The binder covers a patch of strands and neighbouring loops where aromatic and aliphatic side chains lie among polar and charged ones. This surface belongs to a DRBM domain-containing protein from Sistotremastrum, and the binder is a nanobody (VHH).

Target sequence, possibly a single domain of the protein: MDRLKTAIKEYTFSTSRNYLDQVNELAQQKQIDLTWGESRNGPNHDVVWQAWPIVAGKAYPDYNRAGKNIQEAKRNSAQEMISIQGTETK

Starting nanobody: QVQLQESGGGLVQAGGSLRLSCKASGITVSSAFMTWYRQAPGKERELVALIRSDGSTSTVDSVKGRFTISRDNVQNTVYLEMNNLKPEDTAVYYCNAFSYRLNTPYWGQGTQVTVSS

Predicted starting complex, target first:
Amino acid sequence: MDRLKTAIKEYTFSTSRNYLDQVNELAQQKQIDLTWGESRNGPNHDVVWQAWPIVAGKAYPDYNRAGKNIQEAKRNSAQEMISIQGTETK
Amino acid sequence: QVQLQESGGGLVQAGGSLRLSCKASGITVSSAFMTWYRQAPGKERELVALIRSDGSTSTVDSVKGRFTISRDNVQNTVYLEMNNLKPEDTAVYYCNAFSYRLNTPYWGQGTQVTVSS
């Protein structure tokens, strides 16, 4: 996670592209092993998804976020990873 | 075999208080990432508060200063203390536990909170 957070801080993100794609591309460019945990809960008409980053095989649930579909959950998780002043206060 | 059981919901007047409980089994709350979410009718489930394994906490801005998450490691229970409740706090409140051993989250069944004006 430390290498990825450093790369994020040094990177200039484009506001014209979604941040999930940019985080995935940045991890690939830096040869950082980034994958995404996924969970689905609830009936088909009221499903909730969660996603969280997995860096070098370790899950980081501080960035676990929900969404109405898996792509939204991942986008919300990636947005939290990019935030300098998100919900992480420690 | 992870089970989360929320309780403590109910009907309360605006300005009132409630304390929600999430009793866990099959997972140790002091070794997990514990979160409260809520879902109002027609809305997406949203984060409210979290407590990390190290005991540090965070709350979203809309409830900061009104809601406090805590835990009791002996009772294996996580709490959400809700003060100065508002009608917009009306929702089903869900406990969520992320197991580091299984690398997966688990949901409780939810408890209804209704705040009348």
């Amino acid at each position: 996670m430390d290498r990825l957070k450093t790369a994020i801080k040094e990177y200039t993100f484009s506001t014209s592209r979604n941040y999930l794609d940019q985080v995935n591309e940045l991890a690939q460019q830096k040869q950082i092993d980034l994958t995404w945990g996924e969970s689905r809960n609830g009936p088909n008409h009221d499903v909730v998804w969660q996603a969280w980053p997995i860096v070098a095989g370790k899950a980081y649930p501080d960035y676990n976020r929900a969404g109405k579909n898996i792509q939204e959950a991942k986008r919300n998780s990636a947005q939290e990873m990019i935030s300098i002043q998100g919900t992480e206060t420690k | 075999q992870v089970q989360l059981q929320e309780s403590g919901g109910g009907l309360v007047q605006a300005g009132g208080s409630l304390r929600l409980s999430c009793k866990a089994s099959g997972i140790t709350v002091s070794s997990a990432f514990m979160t409260w979410y809520r879902q109002a009718p027609g809305k997406e489930r949203e984060l409210v508060a979290l407590i990390r394994s190290d005991g540090s906490t965070s709350t979203v801005d809309s409830v900061k200063g009104r809601f406090t998450i805590s835990r009791d490691n002996v009772q294996n229970t996580v709490y959400l203390e809700m003060n100065n409740l508002k009608p917009e706090d009306t929702a089903v409140y869900y406990c969520n536990a992320f197991s580091y051993r299984l690398n997966t989250p688990y949901w409780g069944q939810g408890t209804q909170v209704t705040v009348s004006s």

Numbering runs sequentially along each chain and follows no antibody scheme. Every structure and effect described here is computed, and none is measured.

At the start, the binder's CDR3 residues F98, Y100 and P105, with framework W107, cover a patch that includes target V48, Q50, W52 and P61. Binder F33 in CDR1 and R52 in CDR2 meet the target loop around D62. Each variant is made from the template, the best design so far, and compared with it.

## Variant 1: Y100->V

Q: Is Y100->V expected to be affinity-enhancing or affinity-reducing?

A: Expected to be neither. Y100 in CDR3 rests against target P61, which the smaller valine only grazes. The ring's contact therefore seems to contribute little. The template stays as it is.

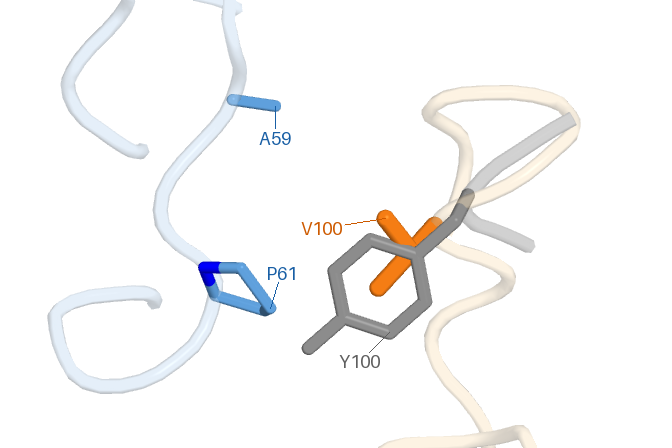
Y100->V, with the old side chain in gray, the new one in orange, and target A59 and P61 in blue. Each close-up shows one of several predicted models, with close polar atoms joined by dashes; some don't hold up in repeat predictions, and the text doesn't count them.

## Variant 2: R52->H and P105->Y

Q: Can you tell whether R52->H with P105->Y damages the interface?

A: Yes, predicted binding suffers greatly. Binder R52 forms a salt bridge with target D62, and binder P105 nestles against target S39, Q50 and W52. The variant cannot be placed reliably. Lost charge or added bulk could be responsible, but the pair does not separate them.

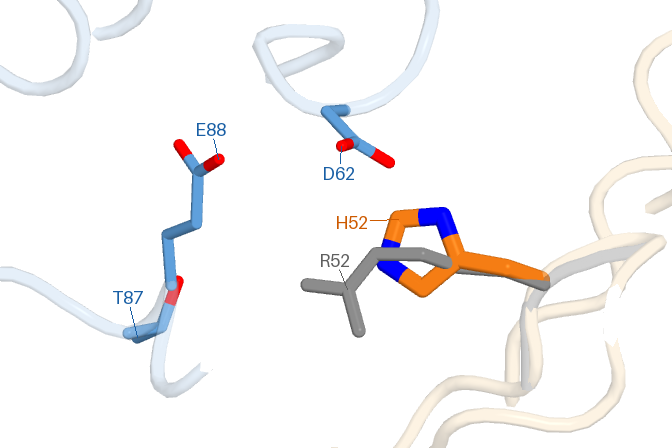
R52->H, laid onto the template's pose, beside target D62, T87 and E88.

## Variant 3: S56->D and T57->Q

Q: What is the expected affinity change for S56->D with T57->Q?

A: A decrease. In CDR2, S56 lies against target K90, while T57 brushes target T89 and K90. An aspartate might seem a natural partner for that lysine, but no dependable pose emerges, and the contacts do not explain the loss.

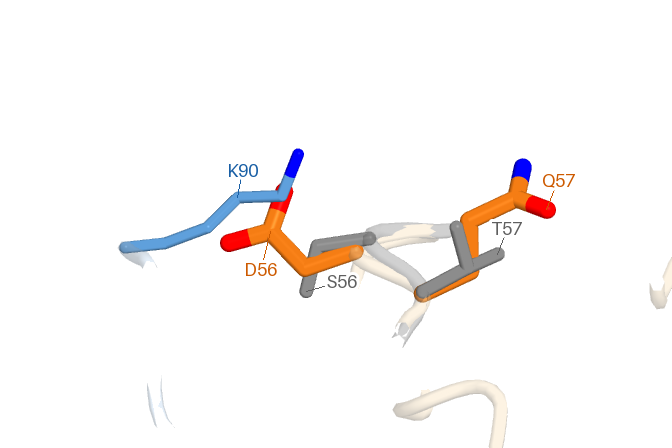
S56->D and T57->Q, laid onto the template's pose, near target K90.

## Variant 4: R52->Y

Q: Is R52->Y expected to enhance or reduce affinity?

A: Expected to reduce it sharply, with the pose left uncertain. Tyrosine is large but neutral, so it cannot replace the salt bridge to target D62. As a lone edit, it suggests that this position needs arginine's charge or flexible reach.

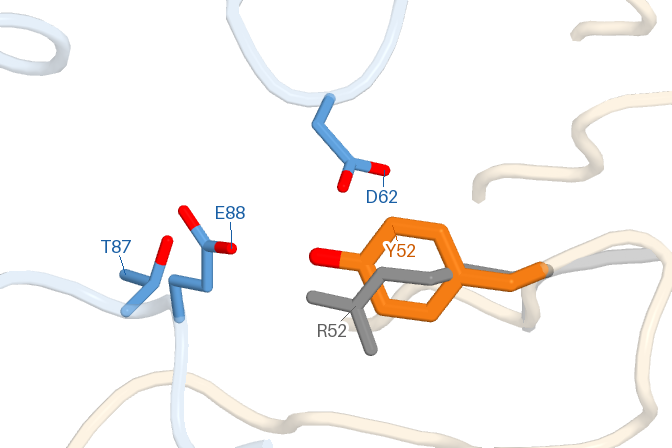
R52->Y, laid onto the template's pose, with target D62, T87 and E88.

## Variant 5: P105->Y

Q: Does P105->Y alone damage the interface?

A: Yes, modelled binding suffers badly, and no trustworthy pose remains. Proline fits compactly against target S39, Q50 and W52 while restricting the CDR3 backbone. Tyrosine probably supplies neither the fit nor the restraint.

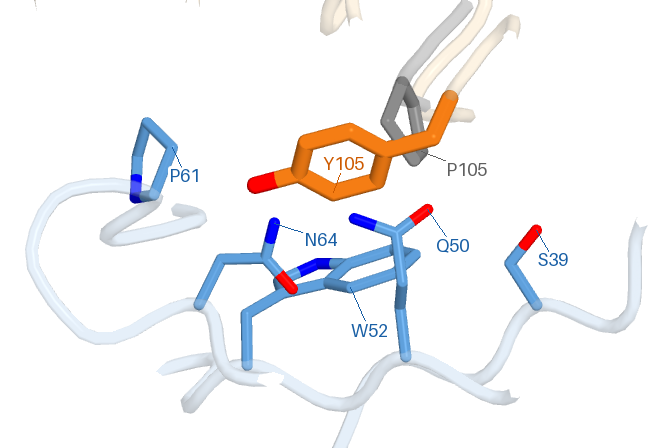
P105->Y among target S39, Q50, W52, P61 and N64.

## Variant 6: F33->L and S58->K

Q: What is the expected affinity change for F33->L with S58->K?

A: A large increase, and this variant becomes the template. Binder L33 keeps the contact with target P61 but gives up target D62. Binder S58 has no steady partner, whereas K58 forms a salt bridge with target E80, hydrogen-bonds to the backbone of target Q85 and lies along target E88, despite the positive target R65 nearby.

Binder T57 and T59 also gain backbone hydrogen bonds to target T89 and T87 respectively, as paired strands would. The lysine plausibly anchors CDR2 beside this strand, though the gain cannot be assigned to either edit alone.

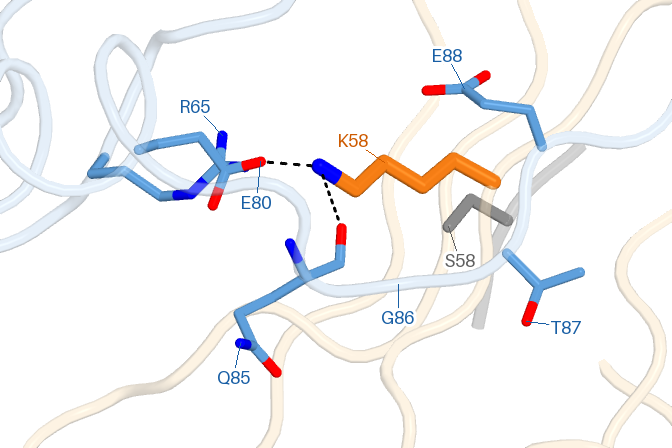
S58->K with target R65, E80, Q85, G86, T87 and E88.

## Variant 7: T57->P and T59->R

Q: Is T57->P with T59->R expected to be affinity-enhancing or affinity-reducing?

A: Expected to be reducing. The hydrogen bonds to target T89 and T87 disappear and the pose shifts. Binder E44 gains a salt bridge to target K68, but binder R52 loses one to target E88. Proline lacks the amide hydrogen used in strand pairing, which offers a reason, although the arginine may contribute too.

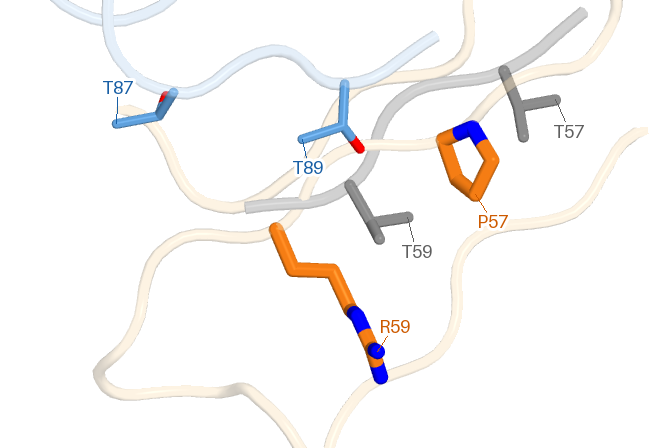
T57->P and T59->R beside target T87 and T89.

## Variant 8: T104->R

Q: Can you tell whether T104->R damages the interface?

A: No damage is predicted; binding likely benefits, and the edit joins the template. T104 in CDR3 has no consistent target contact, while arginine just reaches target W52. Arginine can interact favorably with an aromatic ring, but so faint a contact does not fully explain the gain.

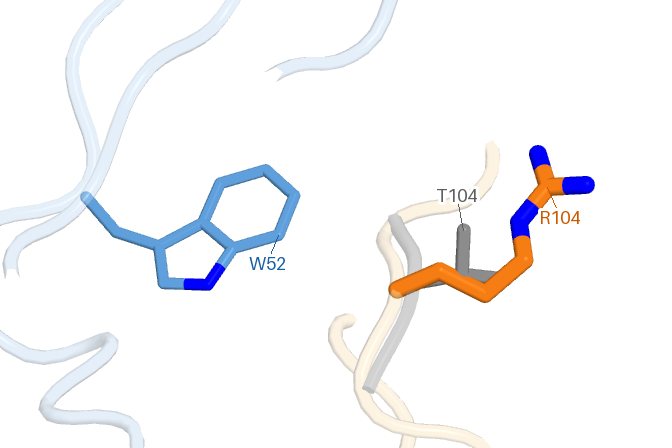
T104->R beside target W52.

## Variant 9: L33->V and F98->I

Q: What affinity change is expected for L33->V with F98->I?

A: A large decrease, with no reliable placement of the binder. Binder L33 and F98 both touch target P61, and F98 also meets target W52. The shorter, beta-branched replacements may fail to cover this hydrophobic patch, though their separate effects are unknown.

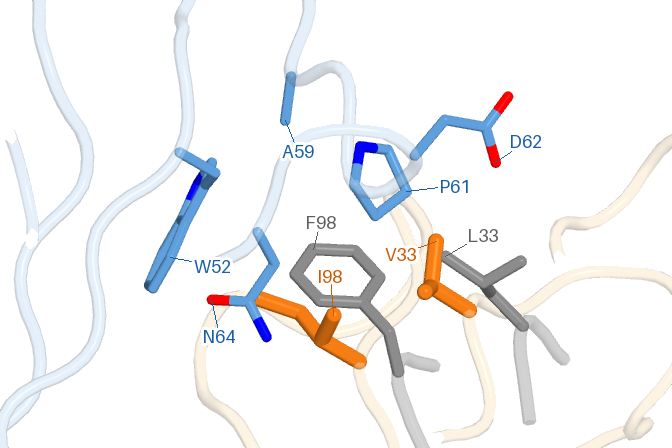
L33->V and F98->I with target W52, A59, P61, D62 and N64.

## Variant 10: T59->S

Q: Is T59->S expected to enhance or reduce affinity?

A: Expected to do neither, so the template keeps T59. Its backbone hydrogen bond with target T87 gives way to glancing contact with target G86 and T87, and binder K58 loses its bond to target Q85. These particular bonds appear dispensable.

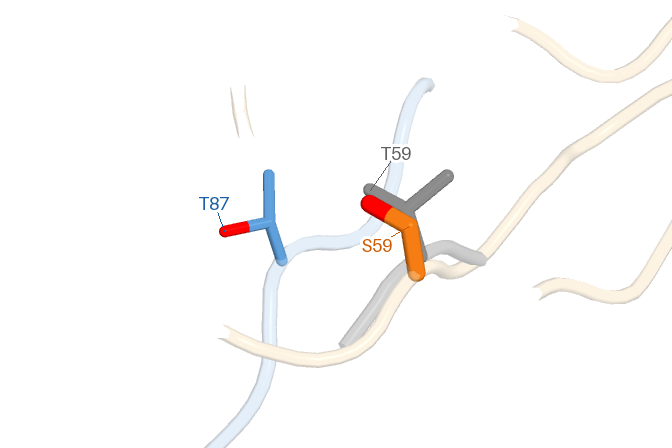
T59->S beside target T87.

## Variant 11: K58->E

Q: Does K58->E damage the interface?

A: Yes, predicted binding suffers severely. The salt bridge to target E80 is replaced by neighbouring negative charges. CDR2 also loses its backbone pairing with target T87 and T89, and binder R52 its bridge to target E88. Repulsion probably dislodges this stretch, which supports the idea of K58 as an anchor.

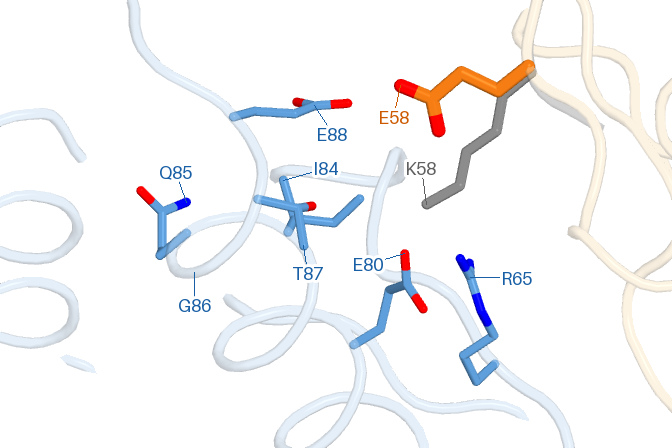
K58->E amid target R65, E80, Q85, T87 and E88.

## Variant 12: R52->L and R104->L

Q: What is the expected affinity change for R52->L with R104->L?

A: A large decrease. Binder L52 still touches target D62 but cannot form arginine's salt bridges to target D62 and E88, and binder L104 loses the light contact with target W52. The pose shifts, and new contacts, including a hydrogen bond from binder Y100 to target D62, apparently fail to compensate. Lost charge pairing is a plausible cause, though neither edit is isolated.

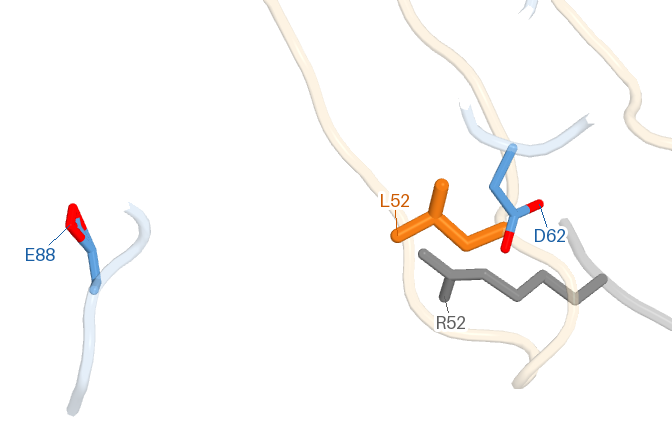
R52->L with target D62 and E88.

## Variant 13: P105->G

Q: Is P105->G expected to be affinity-enhancing or affinity-reducing?

A: Expected to be strongly reducing, and the binder's position becomes uncertain. Glycine offers no side chain to target S39, Q50 and W52, and it loosens the backbone. Since both a larger and a smaller residue fare poorly, proline's particular shape and stiffness seem to matter.

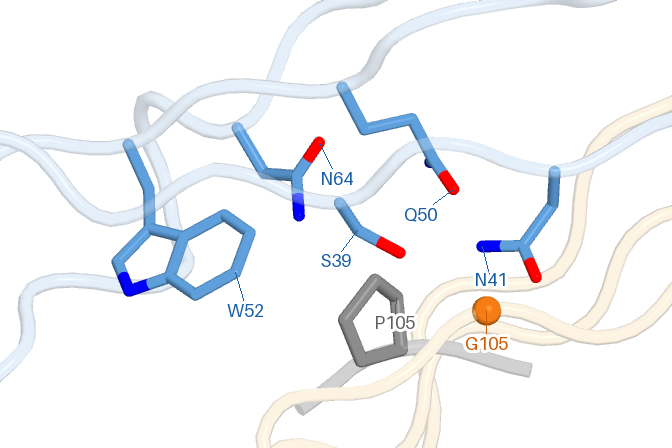
P105->G with target S39, N41, Q50, W52 and N64.

## Variant 14: R52->Q and P105->Y

Q: Can you tell whether R52->Q with P105->Y damages the interface?

A: Yes, computed binding suffers heavily, with no credible pose. Neutral glutamine cannot form salt bridges to target D62 and E88, and tyrosine replaces the proline that sits against target W52. P105->Y alone is very costly in the starting design, so this pair says little about glutamine itself.

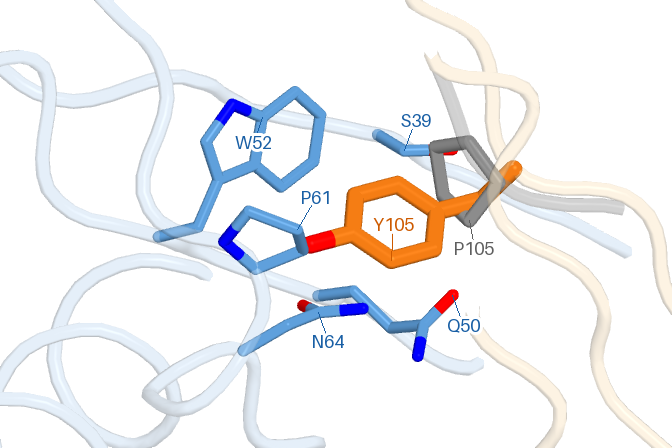
P105->Y, laid onto the template's pose, among target S39, Q50, W52, P61 and N64.

## Variant 15: F98->L

Q: What affinity change is expected for F98->L?

A: A decrease. Leucine retains contact with target W52 and P61 and adds target N64, but other interactions rearrange. Binder Y37 moves its hydrogen bond from the backbone of target N64 to that of A66, binder L47 leaves target R65, and binder R52 loses its bridge to target D62. The flat phenyl ring may seat the wider interface better than a branched chain does.

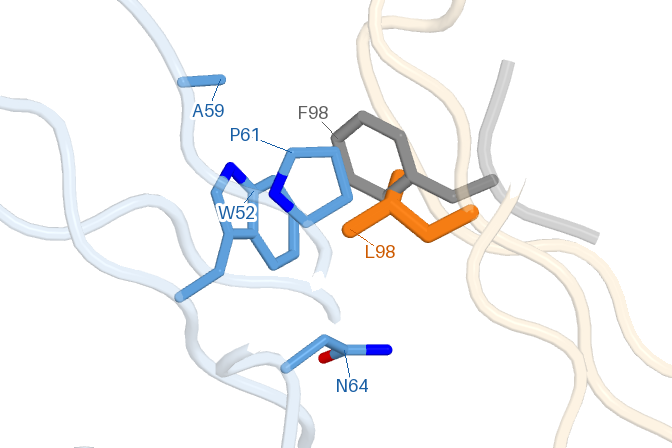
F98->L with target W52, A59, P61 and N64.

## Variant 16: F98->Y and R104->S

Q: Is F98->Y with R104->S expected to enhance or reduce affinity?

A: Expected to reduce it greatly. Binder Y98 meets target W52 and P61 as phenylalanine does, and binder S104 loses only a slight touch on target W52. These contacts do not account for so large a drop. A poorly accommodated hydroxyl, the missing arginine or both may be involved.

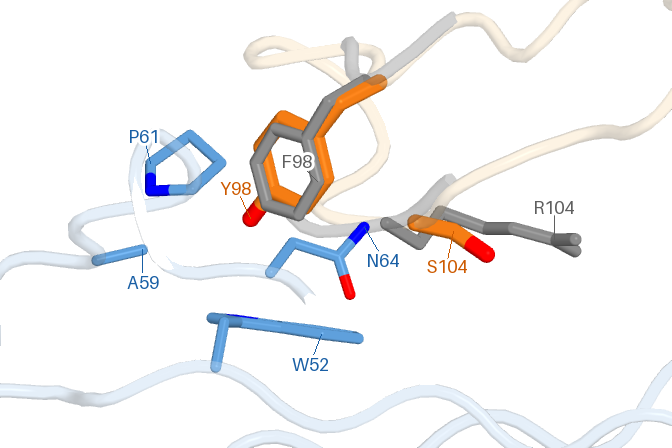
F98->Y and R104->S near target W52, A59, P61 and N64.

## Variant 17: F98->T

Q: Does F98->T damage the interface?

A: Yes, predicted binding suffers greatly, and the pose is unresolved. Small, polar threonine probably cannot span target W52 and P61. Leucine's milder loss fits a need for a broad hydrophobic side chain here.

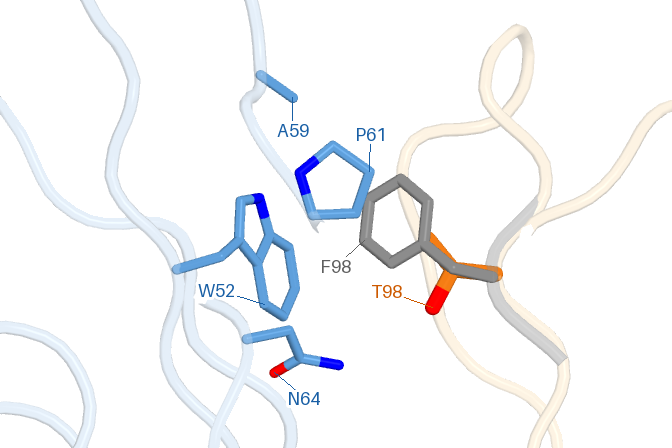
F98->T, laid onto the template's pose, with target W52, A59, P61 and N64.

## Variant 18: R52->D

Q: What is the expected affinity change for R52->D?

A: A large decrease, without a dependable pose. In the template's arrangement, aspartate would bring a negative charge toward target D62 and E88, both partners of the arginine. Every variant lacking R52 fares much worse, consistent with a need for a long, positive side chain.

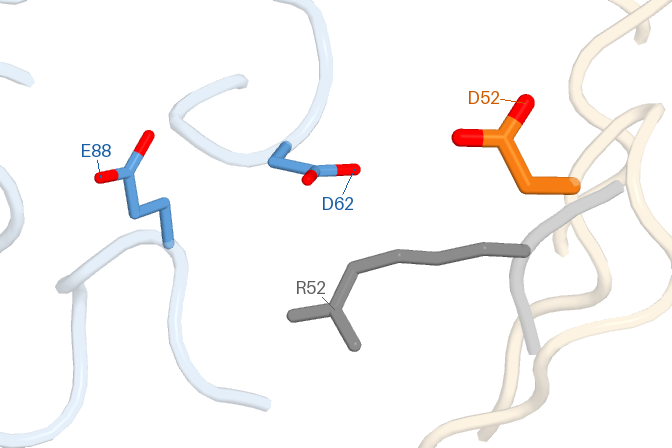
R52->D beside target D62 and E88.

## Variant 19: L33->F and S56->D

Q: Is L33->F with S56->D expected to be affinity-enhancing or affinity-reducing?

A: Expected to be strongly reducing. In the template, binder L33 rests on target P61 and binder S56 skims target T89 and K90; the variant cannot be positioned with confidence. S56->D also appears in variant 3, which casts suspicion on it, but it is never tested alone, and the restored phenylalanine may share the blame.

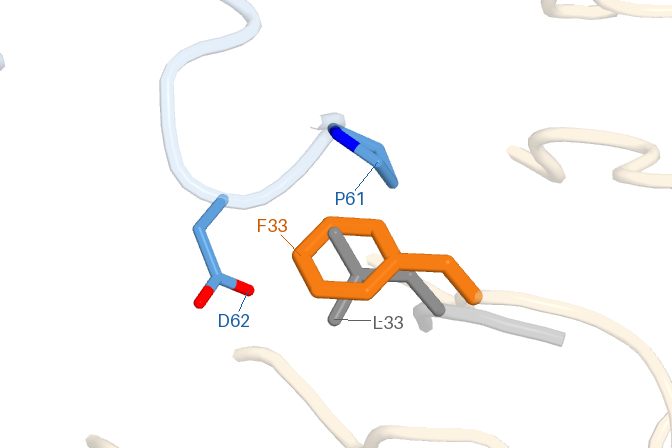
L33->F beside target P61 and D62.

## The resulting design

The best design is variant 8, which carries F33->L, S58->K and T104->R. It is predicted to bind far better than the starting nanobody, with moderate confidence in the modelled interface.

Final sequence: QVQLQESGGGLVQAGGSLRLSCKASGITVSSALMTWYRQAPGKERELVALIRSDGSTKTVDSVKGRFTISRDNVQNTVYLEMNNLKPEDTAVYYCNAFSYRLNRPYWGQGTQVTVSS

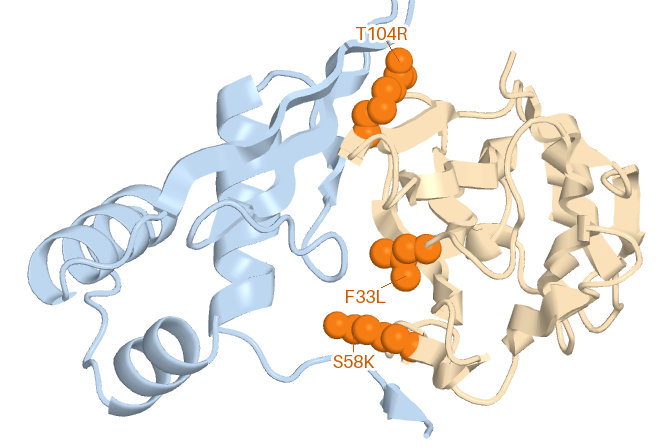
The whole final complex, with the target in pale blue, the binder in pale orange and the side chains that differ from the start as orange spheres.

## What this target wants from a binder

The predictions favor a closely fitted hydrophobic cover over target W52 and P61, with phenylalanine at binder position 98 and proline at 105. Leucine suits position 33, though its own contribution is not isolated. Binder N96 and W107 hydrogen-bond to target Q50 in both the starting and final models, but neither is tested by an edit.

They also favor long, positive side chains in CDR2: arginine at 52 for target D62 and E88, and lysine at 58 for target E80, with the adjoining backbone free to pair along target T87 to T89. Arginine at binder position 104 helps for less clear reasons, while valine at 100 and serine at 59 are tolerated.

The predictions argue against acidic residues at binder positions 52 and 58, neutral replacements for R52, smaller or polar replacements for F98, and either bulk or flexibility at 105. Aspartate at 56 and proline at 57 also look best avoided, although that evidence comes only from paired edits.